# Side-chain edits in a minibinder against a Desulfovibrionaceae cysteine-rich domain

The binder covers a stretch of loops rich in aromatic residues, together with one face of an adjoining helix, on a cysteine-rich small domain-containing protein from Desulfovibrionaceae. All structures and binding outcomes here come from computation rather than experiment.

Target sequence: MKNSSRFFRNTSCAHFPCHPNADPETFNCLFCYCPLYFLPECIGTPRWNANGIKDCTLCRVPHQPDNYDRIIQKLSAAIRERAAEGKEKGPRQPTE

Starting binder, 73 residues: SMADEIKQEMQDMVDEAKKLVKEHPGKPVAKSMAKLIDKILQLSQYSDDLDELRLMKTNVMMAAKMIKEQVNQ

Modelled complex:
């Protein structure tokens, strides 16, 4: 696939493609550091190590080109959800 | 506070990335990454969790490095 606003094939990365048996022609690096990692519910397939820490090293969801809109929509929805919870200016405003 | 400092650092990185994208039109990957980290910055404004903010900052930092690489090609 050709690099665009929706797809980044990062061949200059020493680990490219960083998943076993990944197709290098369709491996998207645009979300290399997954923007959904810190969300309580993501759309991927995380594993949880012995310490309860989220492990996404085997998750292919951010690297699949067809998931671009799902990732952007989930992130945008999280912003809207937190904004609605904050109601005034932001969730952690000091009282004056 | 430490949370406010992390947010300001992310703000500065996002501002620099947007400036680089404006100066280098025709780099669609860089433009897309700048929009992505702008969304992460927006989300960070609703957090005071230092661990969450540090993860957000790491994401912004790594994307900003990729943006610099893209515009320097």
């Amino acid at each position: 696939m050709k690099n665009s606003s929706r797809f980044f094939r990062n061949t200059s990365c020493a680990h490219f493609p960083c998943h076993p048996n990944a197709d290098p022609e369709t491996f998207n690096c645009l979300f290399c550091y997954c923007p959904l990692y810190f969300l309580p519910e993501c759309i991927g397939t995380p594993r949880w190590n012995a310490n309860g820490i989220k492990d996404c090293t085997l998750c292919r969801v951010p690297h699949q080109p067809d998931n671009y809109d799902r990732i952007i929509q989930k992130l945008s929805a999280a912003i809207r959800e937190r904004a609605a919870e904050g109601k005034e200016k932001g969730p952690r405003q000091p009282t004056e | 506070s430490m949370a406010d400092e992390i947010k300001q650092e992310m703000q500065d990185m996002v501002d620099e990335a947007k400036k680089l994208v404006k100066e280098h039109p025709g780099k669609p990957v860089a433009k897309s990454m700048a929009k992505l980290i702008d969304k992460i910055l927006q989300l960070s404004q609703y957090s005071d969790d230092l661990d969450e903010l540090r993860l957000m900052k790491t994401n912004v930092m790594m994307a900003a490095k990729m943006i610099k690489e893209q515009v320097n090609q």

The binder's second helix runs from target Ser4 and Phe8, past Phe31 and Pro35, to the helix bearing Ile79 and Arg82. Its third helix lies along target Tyr33, Tyr37 and Phe38. Each candidate carries one binder edit and is compared with the parent sequence, the best design so far.

## Isoleucine 40 to arginine

Changing isoleucine 40 to arginine is predicted to weaken binding greatly. Ile40, in the second helix, only grazes target Pro35, and the candidate yields no reliable complex. A long, charged side chain may be hard to accommodate beside this nonpolar ring.

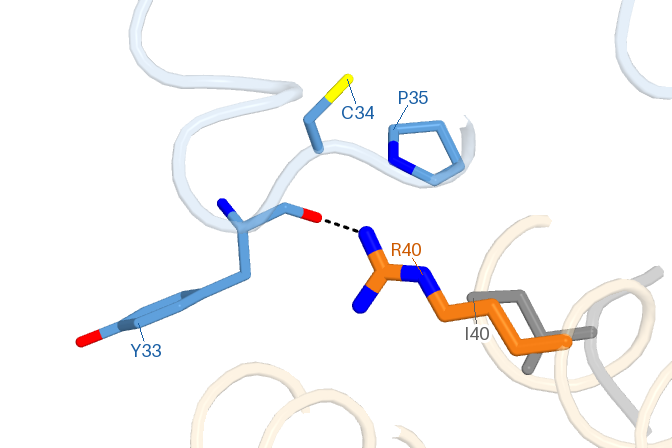
Isoleucine 40 (old side chain, gray) to arginine (new, orange), with target Tyr33, Cys34 and Pro35 in blue. Dashes in these pictures mark polar contacts in a single prediction; the text goes by what most predictions agree on, which may be fewer bonds.

## Methionine 33 to arginine

Methionine 33 to arginine is predicted to be tolerated. Met33, in the second helix, packs against target Phe8 and Leu30, whereas arginine only brushes these and Cys29. Binder Ser32 gains packing on target Leu30, which may offset losses elsewhere. The parent sequence stays.

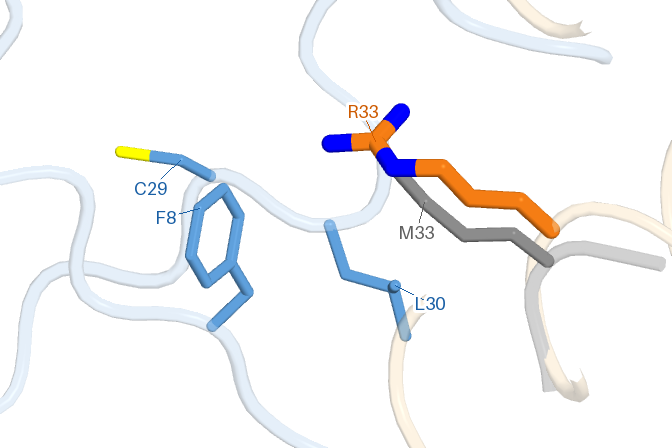
Methionine 33 to arginine, with target Phe8, Cys29 and Leu30.

## Lysine 39 to histidine

With lysine 39 changed to histidine, predicted affinity is lower. Both side chains reach from the second helix to target Leu75 and Ile79, but histidine lacks the hydrogen bond to Ser76. The salt bridge from binder Glu52 to target Arg82 also disappears, as does some packing, so the ring may disturb how the helices sit.

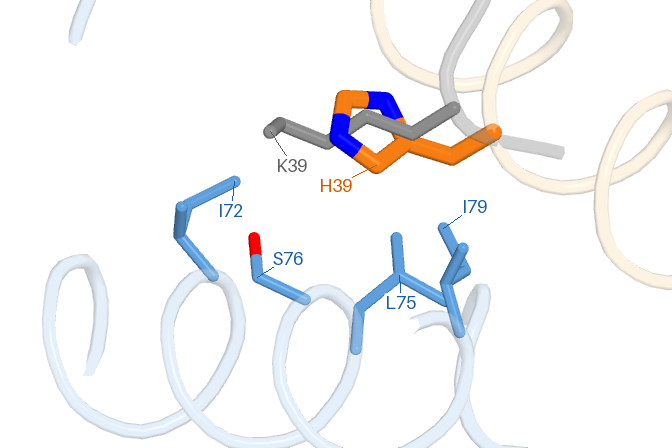
Lysine 39 to histidine, with target Ile72, Leu75, Ser76 and Ile79.

## Methionine 66 to lysine

The calculation favors methionine 66 to lysine, and this candidate becomes the parent sequence. Met66, in the third helix, rests on target Tyr33, while lysine makes only glancing contact with Asn10. Binder Ser32 and Leu43 gain packing on target Leu30 and Leu39, respectively, and binder Asn59 loses a hydrogen bond to target Cys34. These contacts do not clearly explain the gain.

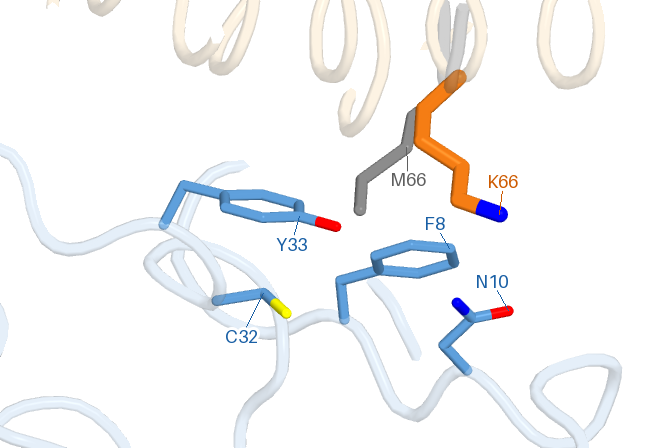
Methionine 66 to lysine, with target Phe8, Asn10, Cys32 and Tyr33.

## Tyrosine 46 to glycine

Tyrosine 46 to glycine is predicted to be severely damaging. The ring of Tyr46, late in the second helix, lies against target Arg82 and Ala83, and without it no convincing binding mode emerges. Glycine removes that packing surface and may also loosen the helix.

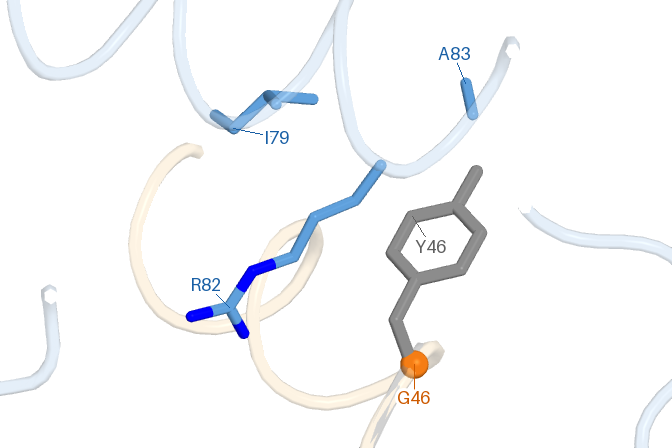
Tyrosine 46 to glycine, laid onto the earlier design's pose, with target Ile79, Arg82 and Ala83.

## Lysine 39 to aspartate

Predicted affinity is essentially unchanged by lysine 39 to aspartate, and the parent sequence stays. Aspartate keeps the packing on target Leu75 and Ile79 but gives up the hydrogen bond to Ser76. Neither that bond nor the positive charge appears essential, which suggests that histidine's cost has another source, perhaps its shape.

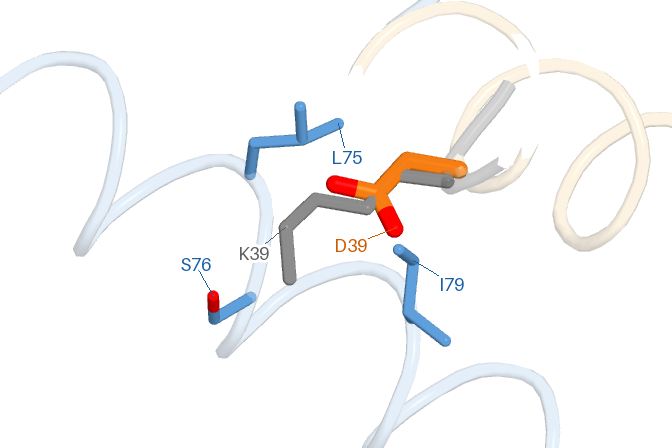
Lysine 39 to aspartate, with target Leu75, Ser76 and Ile79.

## Leucine 43 to glutamate

Leucine 43 to glutamate is strongly disfavored by the calculation. Leu43, in the second helix, nestles among target Leu39, Ile79 and Arg82, whereas the candidate cannot be placed with confidence. Burying a carboxylate in this largely nonpolar site probably costs more than the nearby arginine can repay.

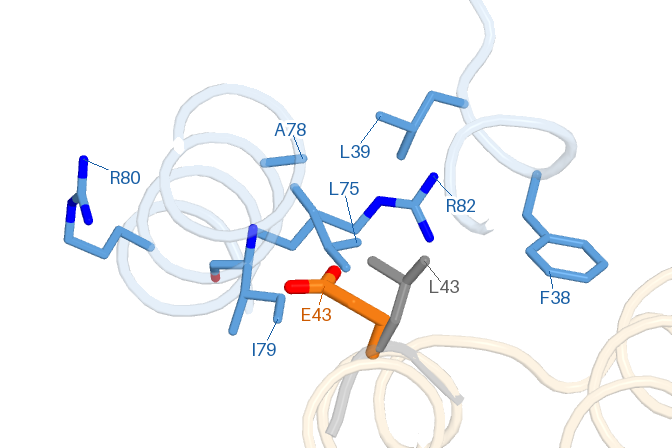
Leucine 43 to glutamate, laid onto the earlier design's pose, with target Phe38, Leu39, Ile79, Arg82 and neighbors.

## Glutamate 52 to arginine

Changing glutamate 52 to arginine is predicted to weaken binding. In the parent sequence this third-helix glutamate just reaches target Phe38, and arginine adds a hydrogen bond to that residue's backbone. Repulsion from target Arg82, which pairs with Glu52 in the starting design, may outweigh the new bond.

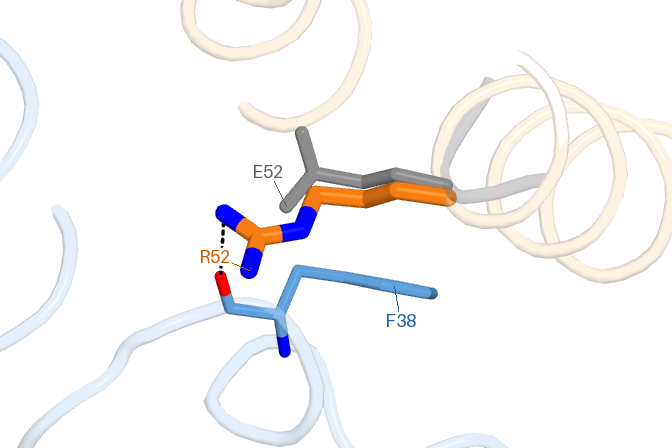
Glutamate 52 to arginine, with target Phe38.

## Methionine 56 to arginine

For methionine 56 to arginine, predicted affinity is lower. This third-helix position trades packing on target Phe38 for a hydrogen bond to the Pro35 backbone, while binder Leu43 loses its packing on target Leu39 and Arg82. The bulky charged group may disrupt a nonpolar patch shared by both binder helices.

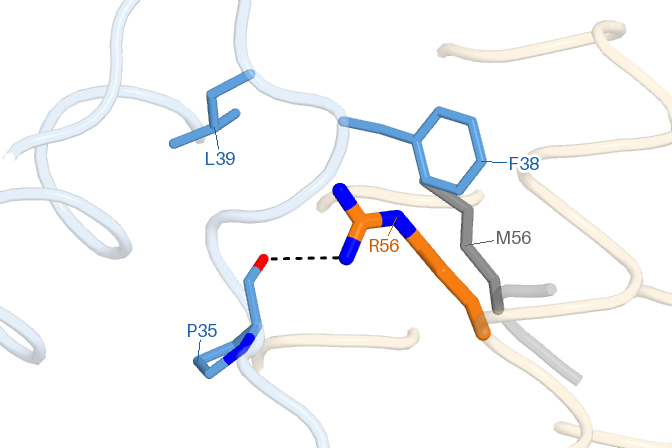
Methionine 56 to arginine, with target Pro35, Phe38 and Leu39.

## Leucine 55 to tyrosine

Leucine 55 to tyrosine is predicted to strengthen binding and is carried forward. From the third helix, leucine only skims target Tyr37 and Phe38. Tyrosine packs against both, as well as Tyr33 and Cys34, and hydrogen bonds to the Cys34 backbone. A large ring with a polar tip seems well suited to this aromatic loop.

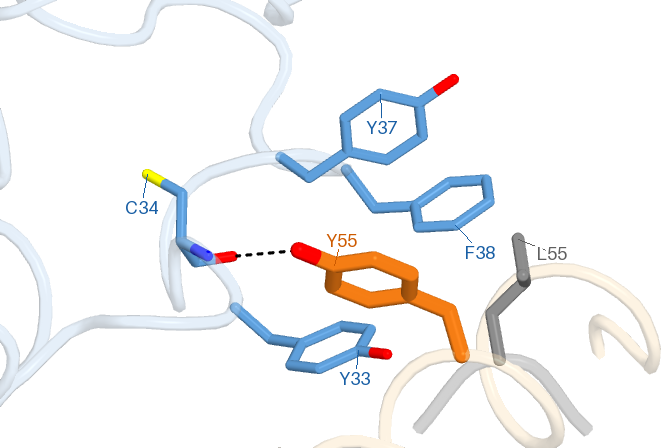
Leucine 55 to tyrosine, with target Tyr33, Cys34, Tyr37 and Phe38.

## Alanine 63 to histidine

Alanine 63 to histidine is predicted to be advantageous, giving a new parent sequence. Ala63, in the third helix, has no persistent contact with the target, whereas histidine hydrogen bonds to the backbone of target Leu30. Its extra reach probably accounts for the gain, although binder Asn59 stops packing on target Tyr33.

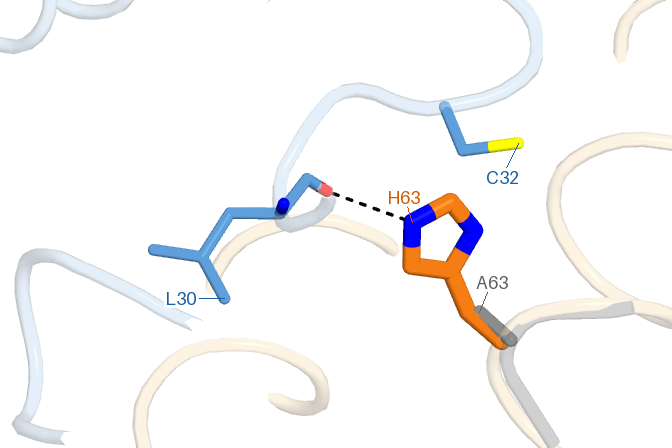
Alanine 63 to histidine, with target Leu30 and Cys32.

## Tyrosine 55 to methionine

The calculation disfavors tyrosine 55 to methionine. Methionine retains packing on target Tyr37 but loses Tyr33, Phe38 and Cys34, including the hydrogen bond. Binder His63 also loses its bond to target Leu30. As with leucine, nonpolar character alone appears to be a poor substitute for tyrosine's ring and hydroxyl.

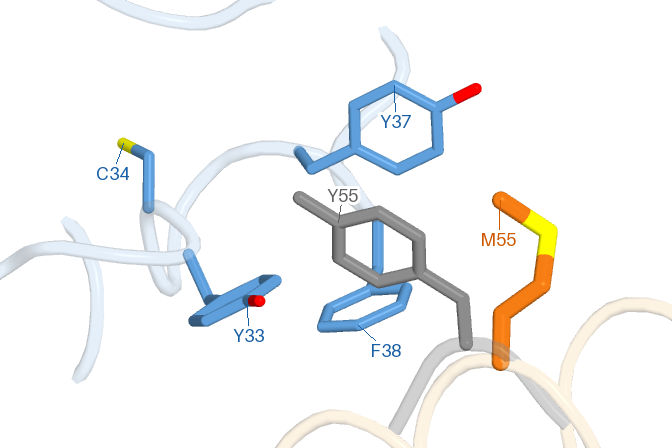
Tyrosine 55 to methionine, with target Tyr33, Cys34, Tyr37 and Phe38.

## Lysine 66 to phenylalanine

Lysine 66 to phenylalanine leaves predicted affinity about level, and lysine is retained. In the current parent sequence, Lys66 packs on target Phe8 and hydrogen bonds to Asn10 and Ser12. Phenylalanine keeps only the packing, so those bonds appear dispensable, or else aromatic contact compensates for them.

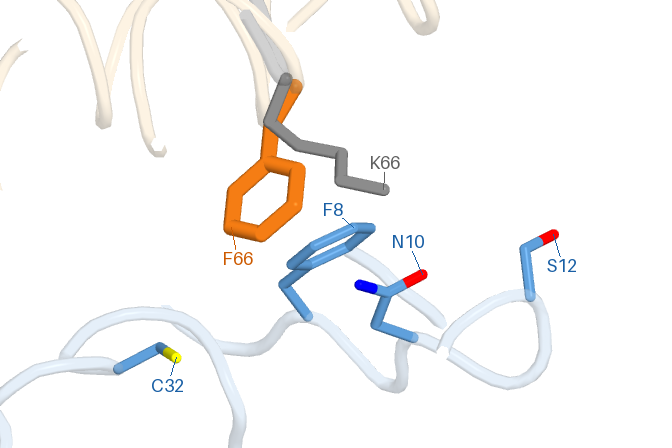
Lysine 66 to phenylalanine, with target Phe8, Asn10, Ser12 and Cys32.

## Asparagine 59 to lysine

Asparagine 59 to lysine is predicted to be damaging. Asn59, in the third helix, hydrogen bonds to the backbone of target Tyr33. Lysine bonds to the Cys32 backbone instead and packs on Tyr33 and Pro35, while binder Leu36 loses its packing on that proline. The longer side chain may crowd a site better suited to a compact amide.

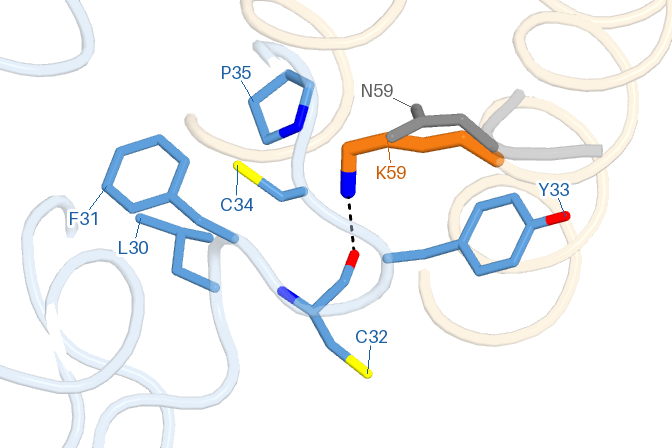
Asparagine 59 to lysine, with target Cys32, Tyr33, Pro35 and neighbors.

## Leucine 43 to methionine

The calculation treats leucine 43 to methionine as neutral, so leucine stays. Both residues pack on target Ile79 and Arg82 and make a backbone hydrogen bond to Arg82. Methionine exchanges contact with target Ala78 for Leu39 and Leu75. Together with the glutamate result, this suggests that nonpolar character matters more here than exact shape.

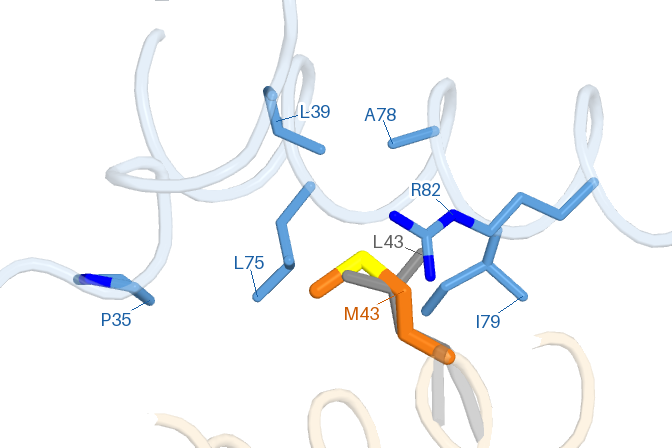
Leucine 43 to methionine, with target Leu39, Leu75, Ala78, Ile79, Arg82 and Pro35.

## Serine 32 to tryptophan

With serine 32 changed to tryptophan, predicted affinity is much lower. Tryptophan keeps this second-helix position's packing and hydrogen bond with target Ser5, adds packing on Leu30, Phe31 and Tyr68, and hydrogen bonds to Tyr68. However, binder Pro28 loses its packing on target Ser4 and Ser5, and binder Met33 loses its packing on target Leu30. The large ring may wedge this end of the interface apart.

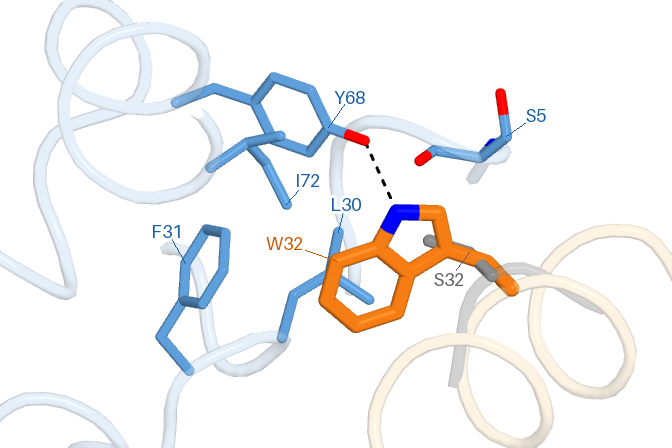
Serine 32 to tryptophan, with target Ser5, Leu30, Phe31, Tyr68 and Ile72.

## Leucine 36 to alanine

Leucine 36 to alanine is predicted to be tolerated, and the parent sequence stays. Leu36, in the second helix, packs on target Phe31 and Pro35, whereas alanine only grazes Phe31. Binder His63 gains packing on target Cys32, which may partly compensate.

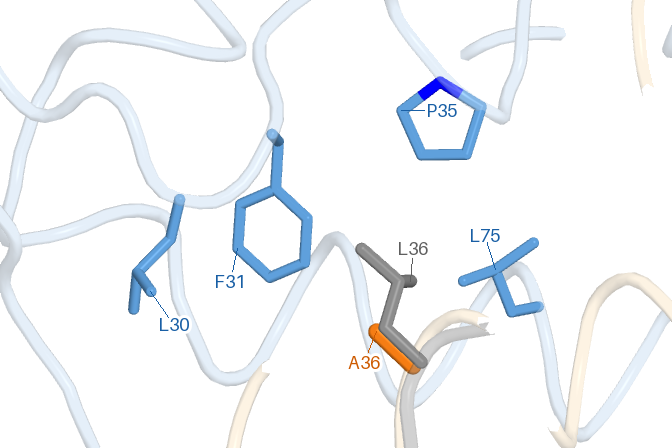
Leucine 36 to alanine, with target Leu30, Phe31, Pro35 and Leu75.

## The final design and what the target favors

The best design combines methionine 66 to lysine, leucine 55 to tyrosine and alanine 63 to histidine, all in the third helix. Its predicted affinity is much higher than that of the starting design, and its interface is modelled with confidence.

Final binder: SMADEIKQEMQDMVDEAKKLVKEHPGKPVAKSMAKLIDKILQLSQYSDDLDELRYMKTNVMMHAKKIKEQVNQ

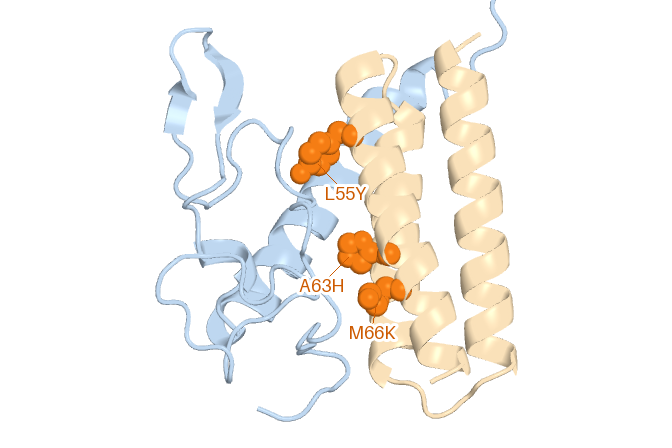
The final complex, with the target in pale blue, the binder in pale orange and the side chains that differ from the start as orange spheres.

Against the target's helix, the predictions favor leucine or methionine at binder position 43 and retention of Tyr46, both packing around target Arg82, with Glu52 nearby as an opposite charge. Against the loops, they favor binder side chains that reach the target backbone: Tyr55 within the aromatic cluster, compact Asn59 at target Tyr33, and His63 at target Leu30.

Other binder positions allow more choice. Lysine or phenylalanine serves at 66, lysine or aspartate at 39, methionine or arginine at 33, and leucine or alanine at 36.

The predictions argue against arginine at binder positions 40, 52 and 56, glutamate at 43, glycine at 46, histidine at 39 and lysine at 59. They also favor small serine over tryptophan at 32, where added contacts appear to come at the expense of neighboring packing.